User: My target is a bacterial CBS domain-containing protein. The site is a mostly helical surface, with hydrophobic side chains among charged ones.

Target sequence: MNVARILSVKGNSVIHVAPELRLAEVVALLRDKRIGAVLVSGDGRHIDGILSERDVVHRLADRGPALLDEPVSAIMVRTVITCGLDDTVAELMGMMTQRRFRHLPVVDEQGLICGMISIGDVVKARLDEIESEAESLREYITTG

Starting minibinder, 63 residues: RIRWPLSPDEIELFDAVADAIRNGEISDAREYARARRVLRYLLRREGYDLSDDEIDEMIREVL

Computed backbone of the complex, before any changes:
Amino acid sequence: MNVARILSVKGNSVIHVAPELRLAEVVALLRDKRIGAVLVSGDGRHIDGILSERDVVHRLADRGPALLDEPVSAIMVRTVITCGLDDTVAELMGMMTQRRFRHLPVVDEQGLICGMISIGDVVKARLDEIESEAESLREYITTG
Amino acid sequence: RIRWPLSPDEIELFDAVADAIRNGEISDAREYARARRVLRYLLRREGYDLSDDEIDEMIREVL
Repeated sequence: MNVARILSVKGNSVIHVAPELRLAEVVALLRDKRIGAVLVSGDGRHIDGILSERDVVHRLADRGPALLDEPVSAIMVRTVITCGLDDTVAELMGMMTQRRFRHLPVVDEQGLICGMISIGDVVKARLDEIESEAESLREYITTG
Repeated sequence: RIRWPLSPDEIELFDAVADAIRNGEISDAREYARARRVLRYLLRREGYDLSDDEIDEMIREVL
């Protein structure tokens, strides 16, 4: 199981916002699209940054509600860790749990945006693998 | 605390399930029950026959 397969099941469209978009609008977008993070990209092809719901909550606690009038670029994470289409579920699960990433952008060989993977996507894929293995073993044992 | 000697892969899956719950991606009883069934399968493979309550406690300890 790899990233390409996860994206083929969930869809490879990704929600991104311009760096100048106000945080109030980003928060509304996160709610309306029911997503936990957005990519920030000025050209829609390259990653400028990423911002999660958790990031917003933490920065609101520090700065107060005036933050919502500022652009997303004011608080976005600029050093964005990504994965590639050929990365495996096992590799992603290890990295995401150990480094506490809940969202991971997917880029192609040119570094261009291909999609977004959440920890829930990875867990679901891993649970599917284990259930398939368990069902195959059960069929083998019970065919005697 | 009760600690079962789990493999690294099993520990990772428990951690990942807990993270998915925190992230709201395992949010209803059906999704949770599925995760618990799969975790039970892995534990039985290691020789541990844990109850639903015991598996729930292990998930809560990571949360």

How do they meet?

Model: The binder's first helix lies against target Met93, Thr97, Arg102 and Ile119, a loop reaches target Ser118 and Gly120, and its second helix follows the target helix from Leu127 to Ala134. All structures and outcomes here come from computation, not experiment.

User: What do the mutations E12D and R34V do?

Model: This mutant comes out far behind in the prediction, with no reliable pose. Binder Arg34 had rested on target Leu127 and formed salt bridges with Asp128 and Glu131, while binder Glu12 only grazed the target. Valine cannot make those bridges, a likely cause, though the mutations aren't separated.

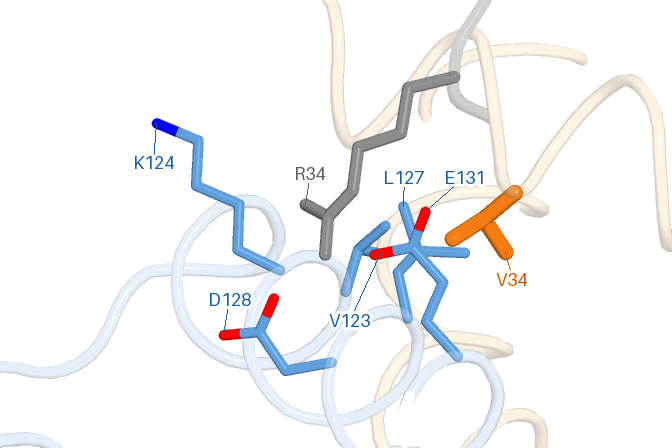
R34V overlaid on the parent's pose near target Leu127, Asp128 and Glu131, with the old side chain gray, the new one orange and target residues blue. Only one of the repeated predictions is pictured each time, with dashes for its possible hydrogen bonds; the text counts only contacts that most of the models share.

User: And E25H with Y41V?

Model: The prediction puts it far behind, without a dependable placement. In the binder's loop, Glu25 had hydrogen-bonded to target Ser118 and the Gly120 backbone, while binder Tyr41 lay against target Ile130 and Ala134. Histidine may miss those bonds, and valine has less reach than tyrosine.

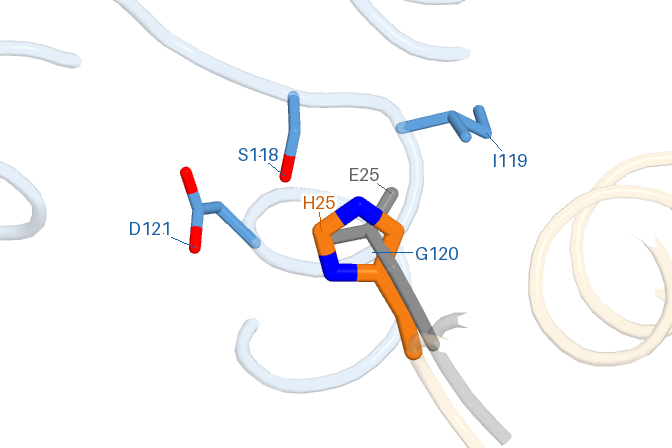
E25H beside target Ser118, Gly120 and Asp121.

User: What about E25T with Y41L?

Model: It also comes out far behind, its pose uncertain. Threonine can hydrogen-bond but may be too short to reach target Ser118, and leucine keeps hydrophobic bulk without tyrosine's ring. Either could be responsible.

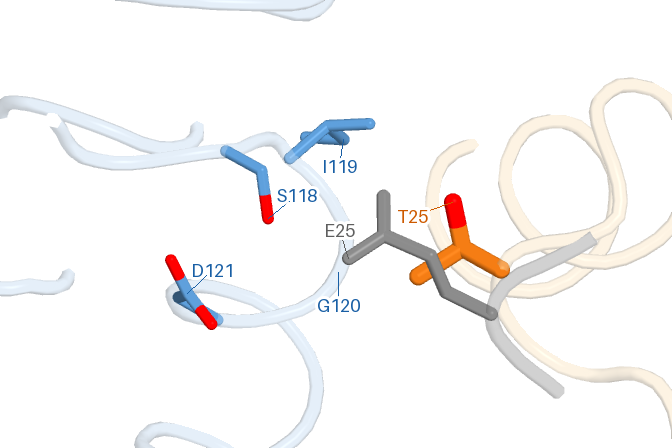
E25T beside target Ser118 and Gly120.

User: How do L13D and D15S fare?

Model: They fall far behind, and no clear complex is predicted. In the binder's first helix, Leu13 had nestled against target Met93, Arg126 and Leu127, and Asp15 against target Thr97. Burying aspartate's charge among greasy side chains is probably costly, though serine may contribute.

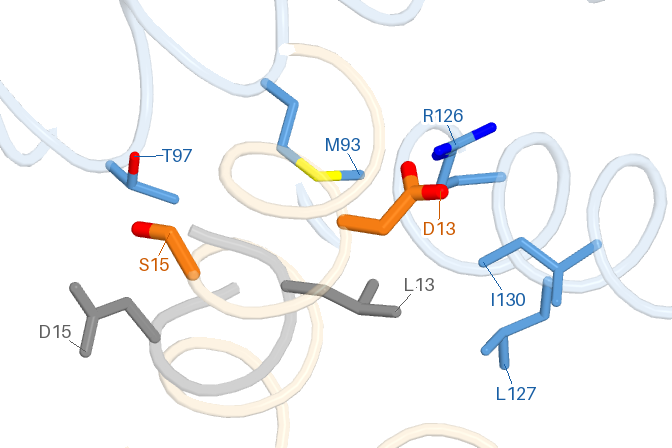
L13D and D15S overlaid on the parent's pose near target Met93, Thr97 and Leu127.

User: What happens with A20Y and N23W?

Model: The mutant lands far behind, with no settled pose. Binder Ala20 had brushed target Ile119, Gly120 and Val123, and binder Asn23 leaned on target Arg102 and Ile119. Two large rings may overcrowd this end of the first helix.

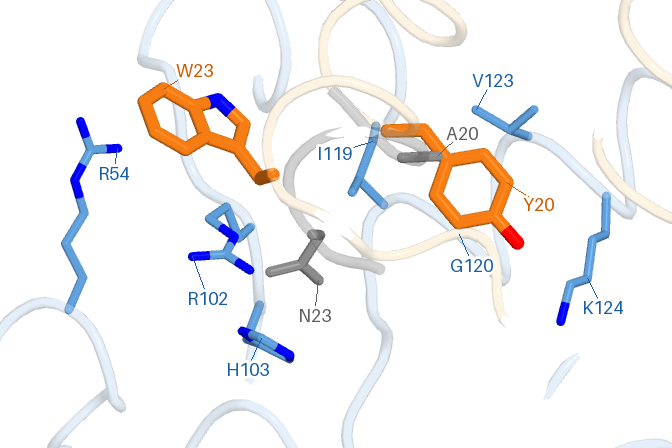
A20Y and N23W near target Arg102, Ile119 and Val123.

User: And R34W alone?

Model: It comes out far behind in the prediction and cannot be placed reliably. This isolates binder Arg34. Tryptophan offers bulk but no positive charge, suggesting that the salt bridges to target Asp128 and Glu131 matter, although the ring may also fit poorly.

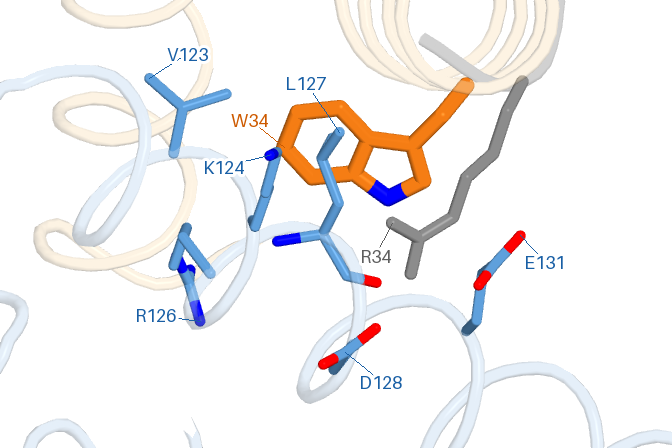
R34W overlaid on the parent's pose near target Leu127, Asp128 and Glu131.

User: What of E25T with R45Y?

Model: This pair trails far behind, with no trustworthy pose. Tyrosine cannot keep binder Arg45's salt bridge to target Glu133, and threonine may disrupt the binder loop's hydrogen bonds. E25T appeared in an earlier losing mutant, so the cost of R45Y itself is unknown.

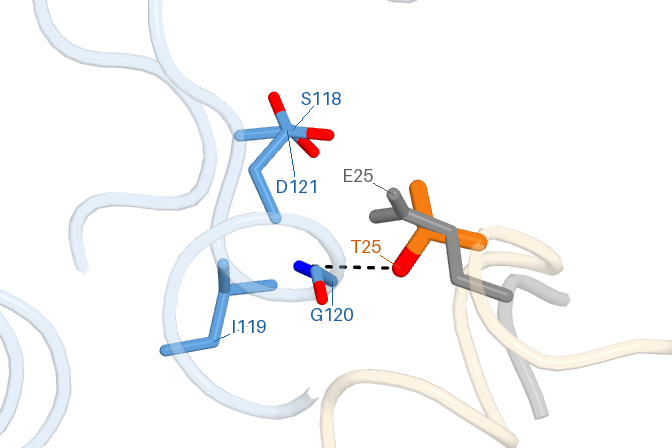
E25T near target Ser118, Ile119 and Gly120.

User: How about N23F and R37L?

Model: They come out about level in the prediction, so the parent sequence stays unchanged. Binder Phe23 still rests on target Arg102 and adds a backbone hydrogen bond to it, but loses Ile119. Binder Arg37 only skimmed target Glu131, and leucine makes no lasting contact. Both positions seem to have some tolerance.

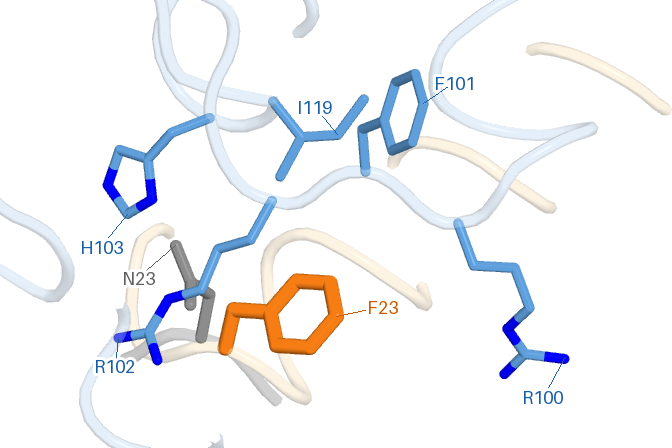
N23F near target Arg102 and Ile119.

User: What do E12K and R34E do?

Model: They put the mutant far behind, its placement unresolved. Both reverse a charge. Glutamate at binder position 34 would face target Asp128 and Glu131, plausibly turning attraction into repulsion, though the lysine may share the blame.

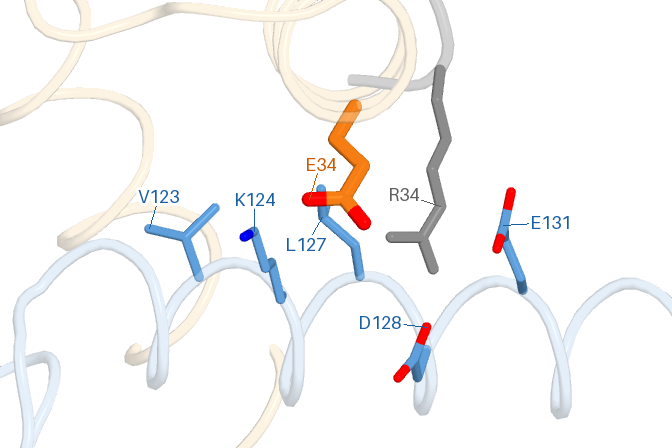
R34E overlaid on the parent's pose near target Asp128 and Glu131.

User: And E12K with I26A?

Model: Far behind again in the prediction, with no convincing pose. Binder Glu12 had only light contact around target Met93 and Gly94, as did binder Ile26 with target Val123. These contacts don't explain so large a loss.

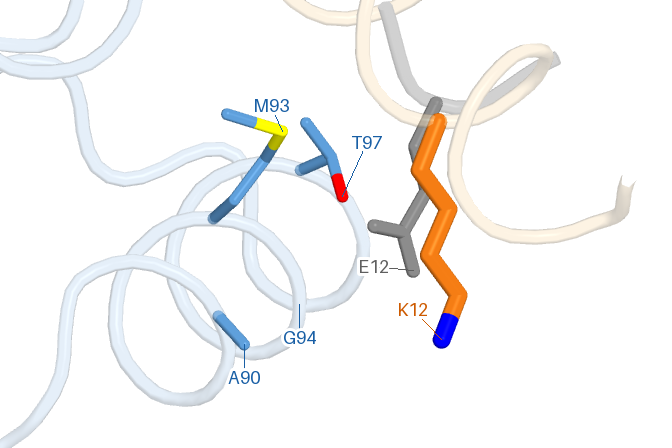
E12K near target Ala90, Met93, Gly94 and Thr97.

User: What does L13G do by itself?

Model: It drops the design far behind and leaves the pose in doubt. Glycine removes the side chain that met target Met93, Arg126 and Leu127, and it tends to loosen helices. Either effect could explain the dependence on binder Leu13.

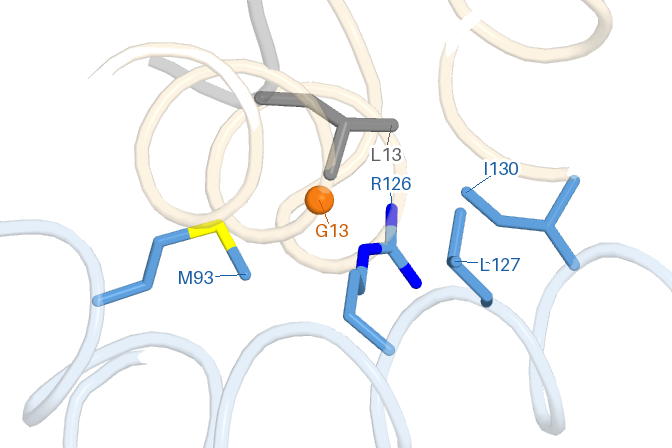
L13G overlaid on the parent's pose near target Met93, Arg126 and Leu127.

User: How do V38R and L42F compare?

Model: They come out far behind, without a credible complex. On the binder's second helix, Val38 had touched target Leu127, Ile130 and Glu131, and Leu42 also met target Ile130. Both replacements are larger, so crowding is a reasonable guess.

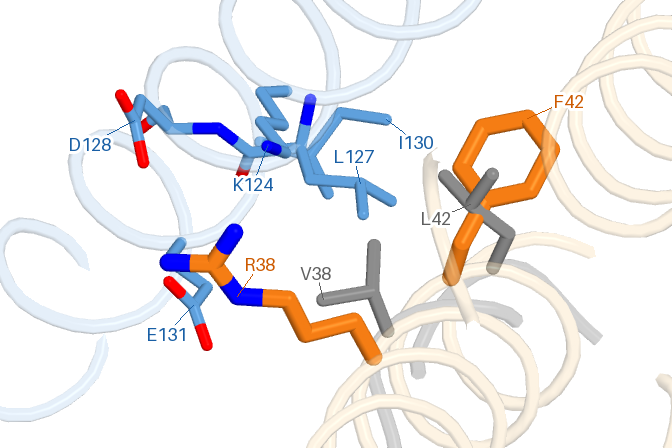
V38R and L42F overlaid on the parent's pose near target Leu127, Ile130 and Glu131.

User: What about D9E with N23D?

Model: This mutant comes out ahead in the prediction and becomes the parent sequence. Binder Asp23 gives up asparagine's contact with target Ile119 but stays against Arg102, now with a salt bridge. Binder Asp19 also bridges to that arginine, and binder Glu12 gains a hydrogen bond to target Gln98. Binder position 9 has no persistent contact before or after, so charge pairing through N23D is the likelier cause, though it isn't isolated.

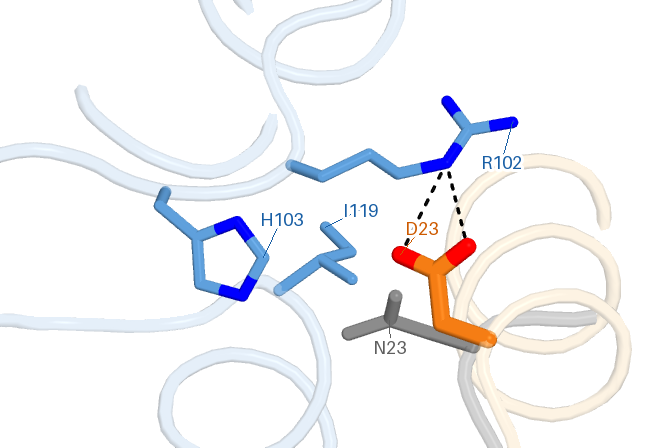
N23D near target Arg102, His103 and Ile119.

User: And D15S with R34P?

Model: It falls far behind the new parent sequence. Binder Ser15 loses target Thr97, and binder Pro34 merely grazes target Leu127, with arginine's salt bridges gone. Binder Arg37 picks up target Glu131, but binder Arg45 lets go of target Glu133. Proline may also distort the second helix.

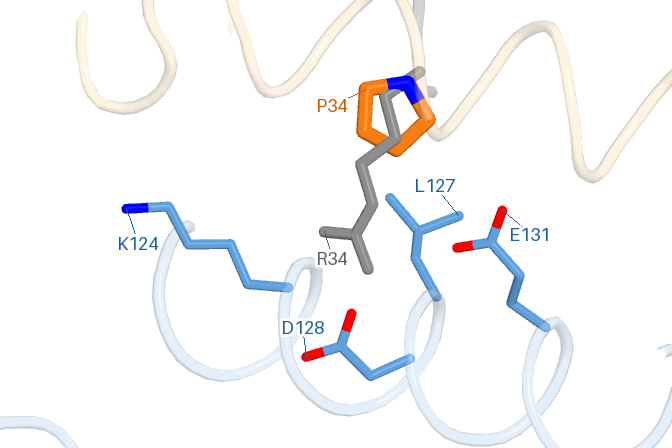
R34P near target Leu127, Asp128 and Glu131.

User: What happens with A16Y and E25Q?

Model: The prediction leaves them far behind, with no firm pose. Binder Ala16 had sat against target Met93 and Ile119, where tyrosine may not fit. Glutamine keeps binder Glu25's length but, being neutral, may accept weaker hydrogen bonds from target Ser118 and Gly120.

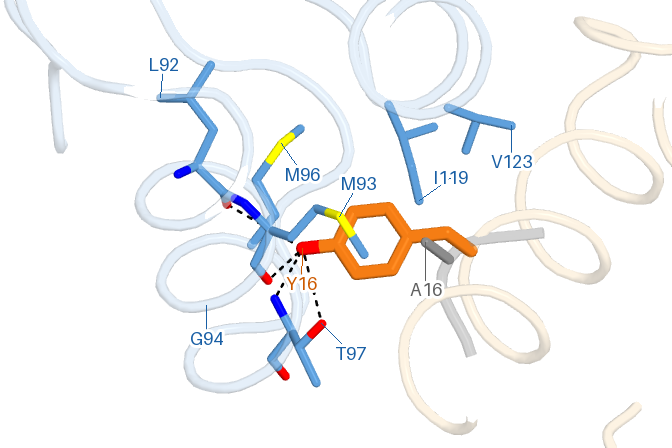
A16Y near target Met93, Thr97 and Ile119.

User: How does L13H fare?

Model: It comes out far behind. Binder His13 keeps target Met93 and hydrogen-bonds to Arg126, but loses Leu127. Despite some new packing nearby, binder Glu12 loses target Gln98 and binder Ala16 loses target Ile119. Together with the aspartate and glycine mutants, this suggests the position needs leucine's hydrophobic shape.

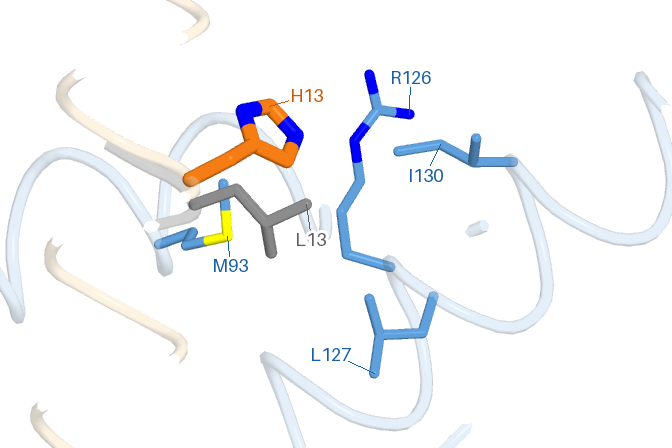
L13H near target Met93, Arg126 and Leu127.

User: What do D19A and R22E do?

Model: They come out ahead in the prediction, and both join the parent sequence. Binder Arg22 had held a positive charge near target Arg102, whereas Glu22 forms a salt bridge with it. Binder Ala19 gives up its own bridge but still lies against target Arg102 and Ile119. Replacing repulsion with attraction probably outweighs that loss, and alanine may also steady the helix.

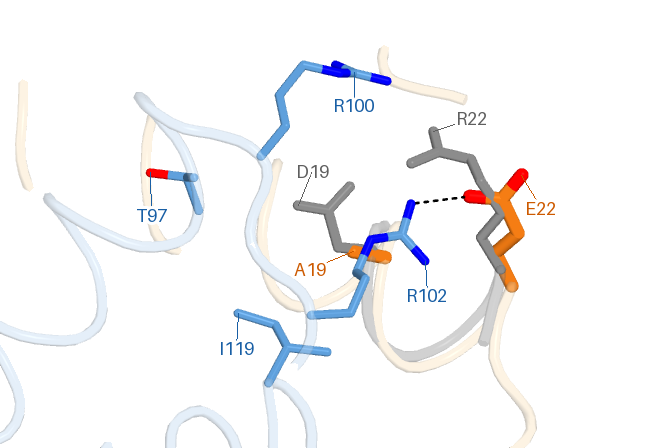
D19A and R22E near target Arg102 and Ile119.

User: And V38A?

Model: It comes out ahead and is carried forward. Binder Ala38 keeps target Ile130 but no longer touches Leu127 or Glu131. Elsewhere, binder Glu9 gains a salt bridge to target Arg126, which binder Leu13 stops touching. Binder Glu12 meets target Gly94, and binder Tyr41 hydrogen-bonds to target Glu133. The smaller, helix-friendly residue may let both helices settle more favorably.

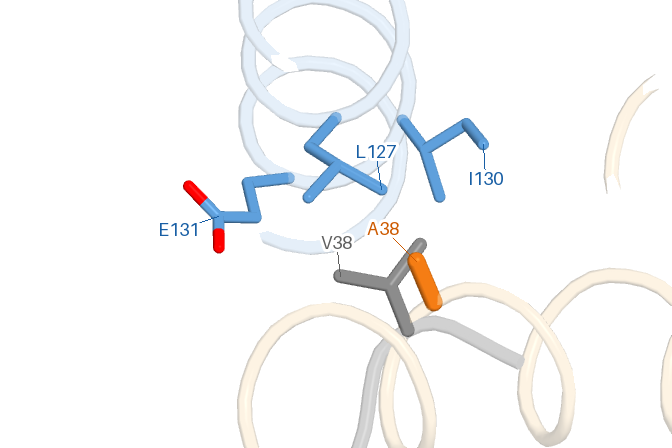
V38A near target Leu127, Ile130 and Glu131.

User: Which design is best overall?

Model: The one carrying D9E, D19A, R22E, N23D and V38A. It comes out far ahead of the start, with a confidently predicted interface.

Its sequence: RIRWPLSPEEIELFDAVAAAIEDGEISDAREYARARRALRYLLRREGYDLSDDEIDEMIREVL

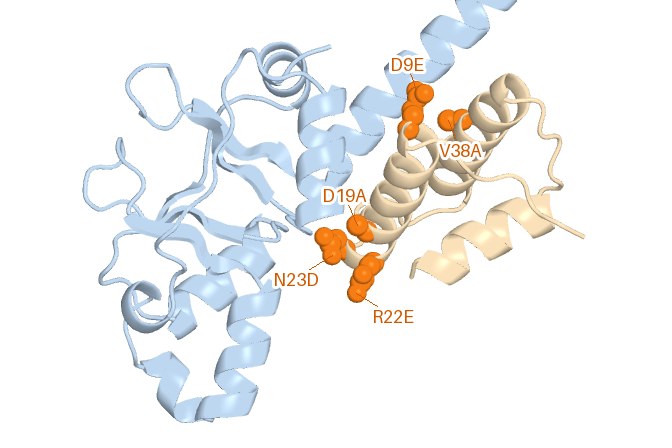
The whole final complex, with the target pale blue, the binder pale orange and side chains that differ from the start as orange spheres.

User: What does this target want from a binder?

Model: The predictions favor hydrophobic packing flanked by matched charges. The clearest cases on the binder are leucine at 13 against target Met93, arginine at 34 facing target Asp128 and Glu131, and a small alanine at 38 against target Ile130. They also favor acidic side chains at binder positions 22 and 23, around target Arg102.

On weaker evidence from paired mutations, they favor keeping the binder's Ala16 small, Glu25 for the loop's hydrogen bonds, Tyr41 and Leu42 for packing, and Arg45 for its salt bridge. They disfavor polar residues or glycine at 13, losing the positive charge at 34, and probably added bulk at 16, 20 and 38.